# Substitutions in a minibinder against a DUF5348 protein

The target was a DUF5348 domain-containing protein from Bacillota.

Target sequence: MMRRGVEMRYDSQQDRWVVVLGNREYGLHCGEYFQLLVGKTNIACRLELDSEWYVIMQDVRLNLKIQETYRVII

Starting binder: EIFNFLAPFEFSEEDRKAFDEVLSRVLKLIKKKGVKISVEELLELILKVQKEIEKSPRAPIKIAEIIKQVEEKIEKIAEEQ

This is the structural model for those sequences.
């Protein structure tokens, strides 16, 4: 079992976000839900793409930064 | 209470409820004001909220004050946009 989430990073070659599970990467799809780890808590969100990559948290749009790495629970 | 210090990635049940309430109100205010905030900007606000909740032994009695401080910060951001 994942202890405290996994790394989620941007893959510029395929223009998608991937999560790292062991030795493999798994691509995330638009509409997919995950939990974003923030300090001592996690926040449910959904991955989406318009002109920019973003997440939806409780109907609010927040942009992702493609140079950043996030920790998530899938 | 010894187990609480061993869970750096989770709040206690009471602190979690306080955090969830603040998060919901922050997100509603962001939507209402039409403020453009990135994930990183939200994370900075959220980490401050987490620290304020931790400073109160069980956090719930100061929820209104935390919400007011965060709302003022969001309104300032909205004015700057």
């Amino acid at each position: 079992m994942m202890r405290r989430g996994v790394e989620m990073r941007y893959d510029s070659q395929q223009d998608r976000w991937v999560v790292v599970l062991g030795n493999r990467e798994y691509g995330l799809h638009c509409g997919e839900y995950f939990q974003l780890l923030v300090g001592k808590t996690n926040i449910a969100c959904r991955l989406e793409l318009d002109s920019e990559w973003y997440v939806i948290m409780q109907d609010v749009r927040l942009n992702l930064k493609i140079q950043e790495t996030y920790r998530v629970i899938i | 209470e010894i187990f609480n210090f061993l869970a750096p990635f989770e709040f206690s049940e009471e602190d979690r409820k306080a955090f969830d309430e603040v998060l919901s109100r922050v997100l509603k205010l962001i939507k209402k004001k039409g403020v453009k905030i990135s994930v990183e900007e939200l994370l900075e606000l959220i980490l401050k909220v987490q620290k304020e909740i931790e400073k109160s032994p069980r956090a719930p009695i100061k929820i209104a004050e935390i919400i007011k401080q965060v709302e003022e910060k969001i309104e300032k951001i909205a004015e700057e946009q």

All structures, and every gain, loss or lack of change described here, were computed rather than measured.

## Helix 1 and the loop before helix 2

The first variant combined R16Q and I37V, and the modelled interface improved. In helix 1, R16 had hydrogen-bonded to target N42, whereas Q16 lay close to target T41. In the loop, I37 had only grazed the target, but V37 packed against its L62. Binder L43 also reached target L36. The smaller valine may have seated the loop more closely, although either substitution could have been responsible. This variant became the reference.

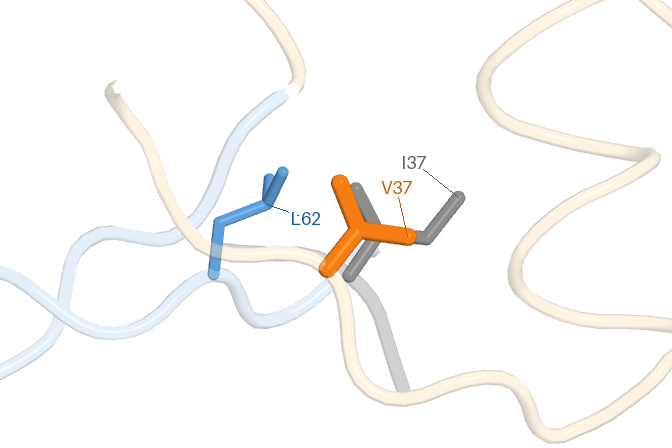
I37V beside target L62, with the old side chain in gray, the new one in orange and target residues in blue. Here and below, any dashes link polar atoms that lie close in one sampled model; the discussion ignores those that don't recur across predictions.

## The hydrophobic faces of the helices

F5D with V39F was expected to hurt greatly. Binder F5 had no stable contact, but V39, in helix 2, had packed against target L62, L64 and Y70 and shared a backbone hydrogen bond with target N63. The variant could not be placed reliably on the target. Crowding by the new ring was a plausible cause.

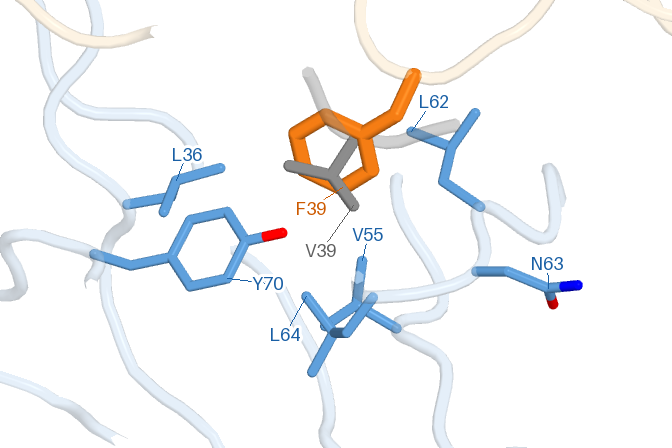
V39F among target L36, V55, L62, N63, L64 and Y70.

With L23D and S24D, the modelled interface deteriorated severely, and again no dependable binding position emerged. These helix 1 residues had packed on target I43 and brushed target Q58, respectively. Carboxylates are costly to remove from water and aspartate forms helices poorly, so the pair may have disturbed both the contact surface and the helix.

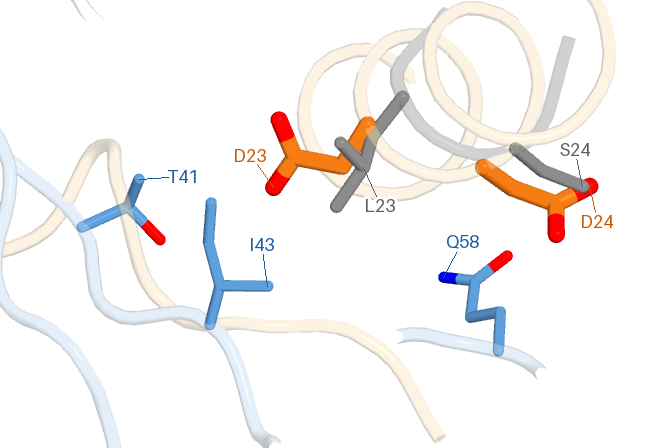
L23D and S24D, laid onto the reference pose, near target T41, I43 and Q58.

L23M and I46V together were expected to neither help nor hurt. M23 gave up the contact with target I43, while V46, in helix 2, still packed on target V38. The binder shifted and its F11, L27 and K31 lost contacts, but its F3 reached target T41 and I43, and its N4 made a backbone hydrogen bond with target N42. These changes apparently balanced, and the reference was kept.

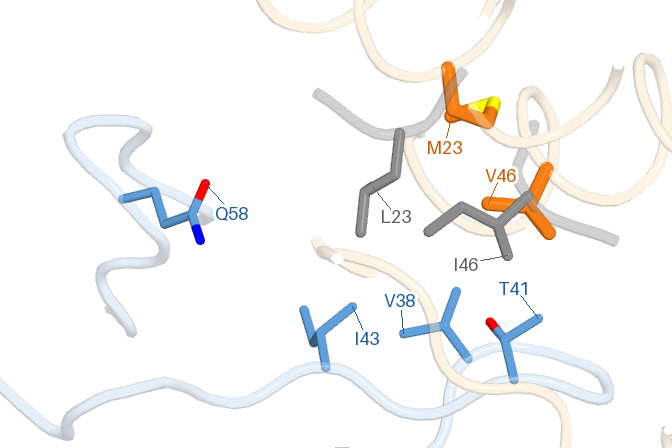
I46V and L23M with target V38, T41, I43 and Q58.

The variant carrying S38E and V39Y was expected to be a much weaker binder. Loop residue E38 formed a salt bridge with target K65, which serine had only skimmed. Y39 kept the backbone bond and reached target L36 and V38, but left target L64. Binder K31, E40 and L42 lost their packing on target V60, E68 and M57, respectively, suggesting that the ring made room for itself at the expense of the surrounding fit.

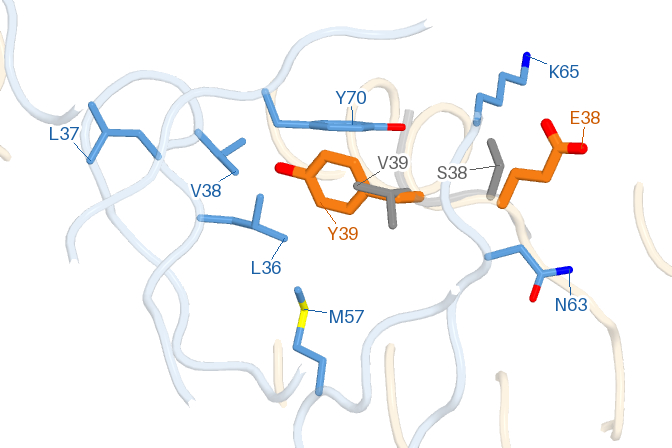
V39Y and S38E with target L36, L37, V38, M57, N63, K65 and Y70.

Pairing S24H with V39W was also expected to hurt badly, and gave no trustworthy model of the complex. Serine had scarcely met target Q58, whereas valine had nestled among target L62, L64 and Y70. The bulky tryptophan was therefore the likelier culprit, though histidine could have contributed.

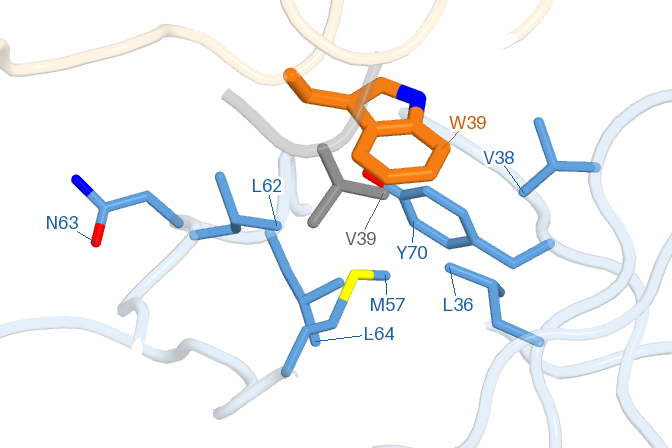
V39W among target L36, V38, M57, L62, N63, L64 and Y70.

## Contacts around target V60, L62 and K40

The modelled interface deteriorated sharply with K31T and E54K. In helix 1, K31 had packed on target V60, which the shorter threonine hardly reached. In helix 2, E54 had formed a salt bridge with target K40, while K54 made no lasting contact, perhaps because the like charges repelled. The binder moved, and its F11, F19 and L23 came away from target K40, T41 and I43.

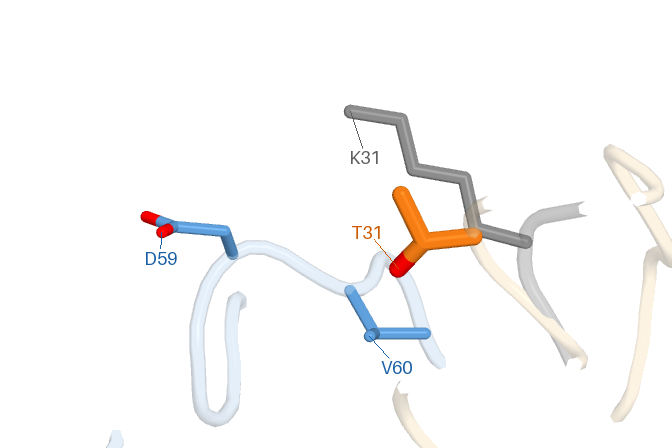
K31T beside target D59 and V60.

I2V with L27I was expected to give a far weaker binder. Position 2 stayed clear of the target, and I27, in helix 1, touched the same target residues as leucine: M57, Q58 and V60. Some contacts appeared elsewhere, but binder L23 left target I43 and binder E40 left target E68. These changes did not readily explain so large a loss. Isoleucine branches closer to the backbone, which may have altered how the helix lay.

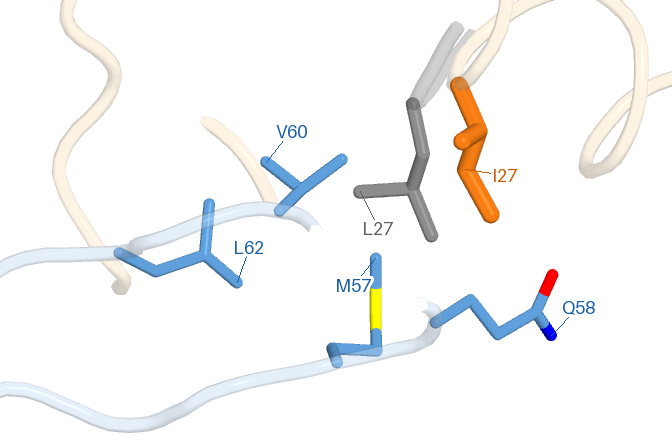
L27I with target M57, Q58, V60 and L62.

F3Y combined with V39W was expected to hurt considerably. Neither residue at binder position 3 held a steady contact. W39 packed on target L62 and Y70 but lost target L64 and the backbone bond to target N63, and binder V37 slipped off target L62. A new salt bridge between binder E40 and target K65 was evidently insufficient. The pattern again suggested too little room for a ring at position 39.

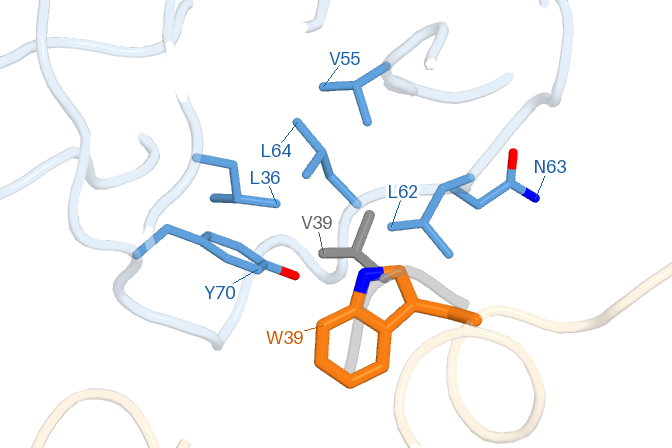
V39W among target L36, V55, L62, N63, L64 and Y70.

With A7K and K31Y, the modelled interface became much worse. Loop position 7 had no stable contact before or after. Y31 only grazed target V60, and binder L43 lost target L36. Like threonine, tyrosine seemed a poor replacement for the flexible hydrocarbon stem of lysine, although such modest contact changes left the size of the effect unexplained.

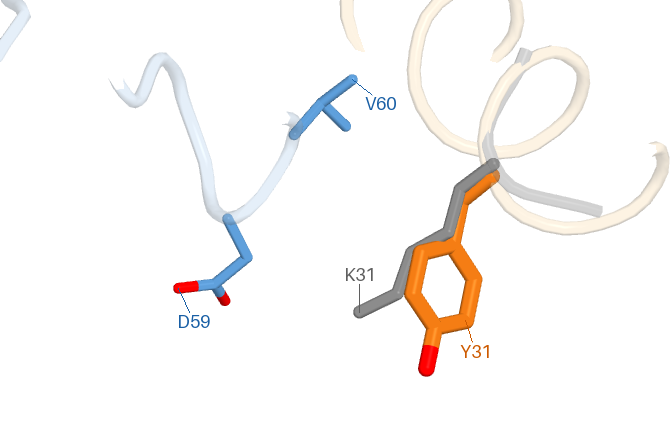
K31Y beside target D59 and V60.

## The polar edges of the interface

F9G with E40D was expected to help. Loop position 9 remained at the fringe of target K40. In helix 2, D40 preserved the contacts of glutamate: packing on target K65, E68 and Y70, a hydrogen bond to that tyrosine, and an unfavorable closeness to the charge of target E68. Binder L43 gained packing on target Y70. A shorter acid may have let the helix settle, or glycine may have freed the loop. Both substitutions entered the new reference.

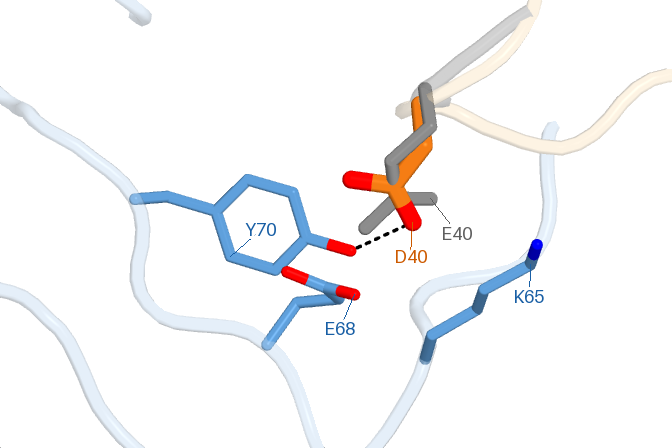
E40D with target K65, E68 and Y70.

F19L and D40A left the modelled interface about as good as before. In helix 1, L19 packed on target T41 as phenylalanine had. A40 lost target K65 and Y70 but no longer placed a negative charge beside target E68, so relief from repulsion may have offset the missing hydrogen bond. Other contacts were traded, including a new hydrogen bond from the binder G9 backbone to target K40. The reference stood.

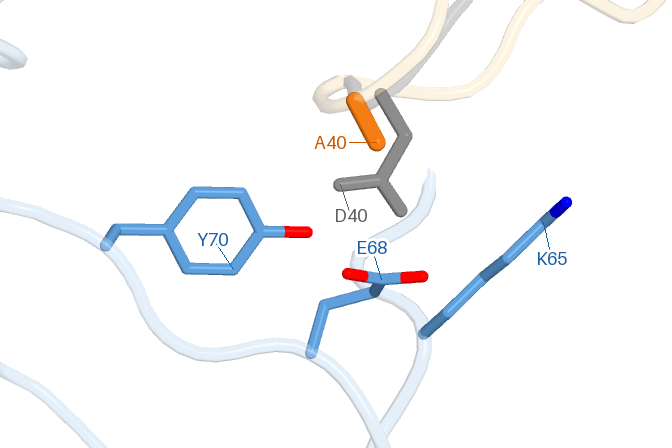
D40A with target K65, E68 and Y70.

The combination of E1L, A7I and F19Q was expected to bind about as well as the reference. Binder positions 1 and 7 remained without steady contacts. Q19 kept the packing on target T41 and added a hydrogen bond to it, while binder Q16 lost its own bond to that residue. Threonine offers both a methyl and a hydroxyl group, which may explain why greasy and polar partners were both tolerated. The substitutions were not retained.

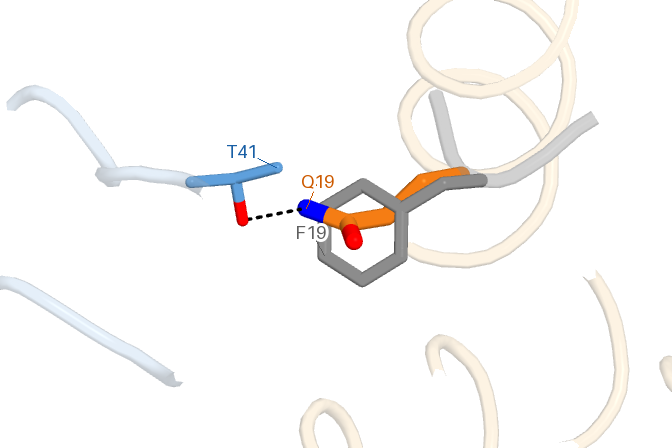
F19Q beside target T41.

Little change was expected from F5Y with Q50E. Y5 just reached target Q35. In helix 2, Q50 had packed on target G39 and hydrogen-bonded to the backbone of target V38 and K40. E50 lost the bond to target V38, consistent with a carboxylate that accepts hydrogen bonds but does not normally donate them. A new backbone bond between binder E10 and target K40 may have compensated. The reference was unchanged.

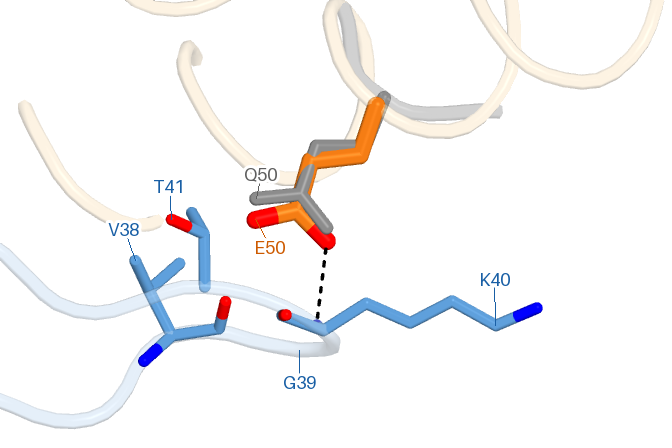
Q50E with target V38, G39, K40 and T41.

L27I with Q50K was expected to produce a much weaker binder. I27 held target Q58 but lost target M57 and V60. K50 kept none of the contacts of glutamine, possibly because lysine cannot accept a hydrogen bond and brought positive charge near target K40. Binder F11, F19 and I30 also lost packing. Since L27I had already appeared in a poor variant, Q50K could not be blamed alone.

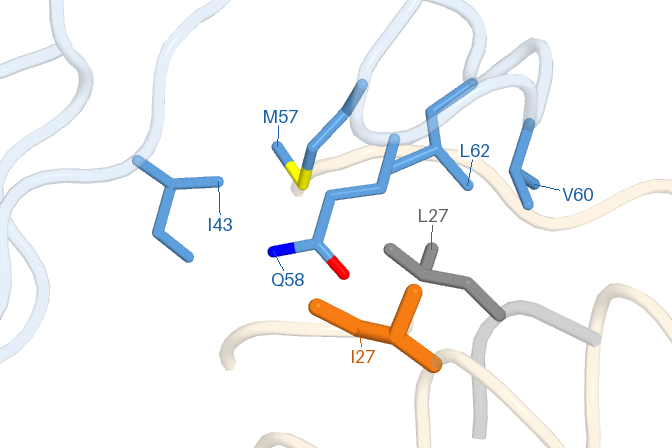
L27I with target I43, M57, Q58, V60 and L62.

## The N-terminal loop

The variant with L6Y, A7E and F11L was expected to be a stronger binder. Positions 6 and 7 had made no steady contact. Now Y6 packed on target R4 and L37, a pairing suited to a ring that can lie against both arginine and leucine. E7 packed on target G39 and K40 and formed a backbone hydrogen bond with that glycine. L11 kept the contact with target K40 and added target T41. Together the substitutions appeared to anchor the loop, and all were kept.

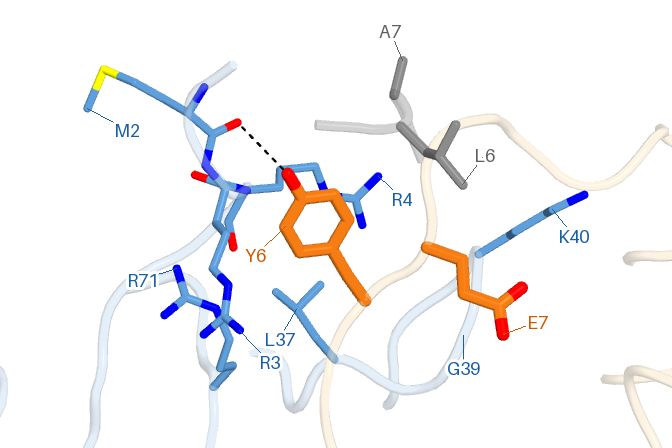
L6Y and A7E near target M2, R3, R4, L37, G39, K40 and R71, with the old binder laid onto the new pose.

## What the target asks of a binder

The best design carried L6Y, A7E, F9G, F11L, R16Q, I37V and E40D. Its interface was modelled with confidence, and it was expected to be a much stronger binder than the starting design.

Final binder: EIFNFYEPGELSEEDQKAFDEVLSRVLKLIKKKGVKVSVDELLELILKVQKEIEKSPRAPIKIAEIIKQVEEKIEKIAEEQ

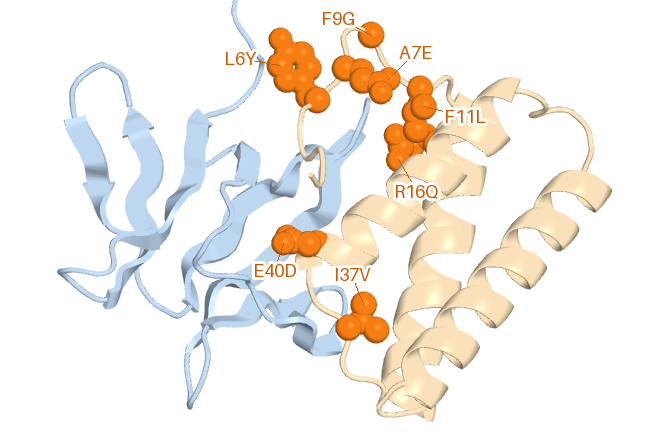
The final complex, with the target in pale blue, the binder in pale orange and side chains that differ from the start as orange spheres.

Because substitutions were always combined, preferences at single positions remained inferences. The predictions favored aliphatic side chains against the target's hydrophobic strands: binder L23 on target I43, L27 and I30 on target V60, V37 and L42 on target L62, and L43, I46 and L47 on target V38. Binder V39 suited the site beside target L62, L64 and Y70, and K31 suited target V60.

At the edges, the predictions favored glutamine or glutamate at binder position 50 for the target backbone, E54 opposite target K40, and a short side chain at position 40. Binder position 19 tolerated phenylalanine, leucine or glutamine. Binder Y6, E7 and L11 together extended the interface over target R4, L37 and G39 to T41.

The changes to avoid, on these predictions, were aromatic rings at binder position 39, isoleucine at 27, paired aspartates at 23 and 24, threonine or tyrosine at 31, and lysine at 50 or 54, near the positive charge of target K40.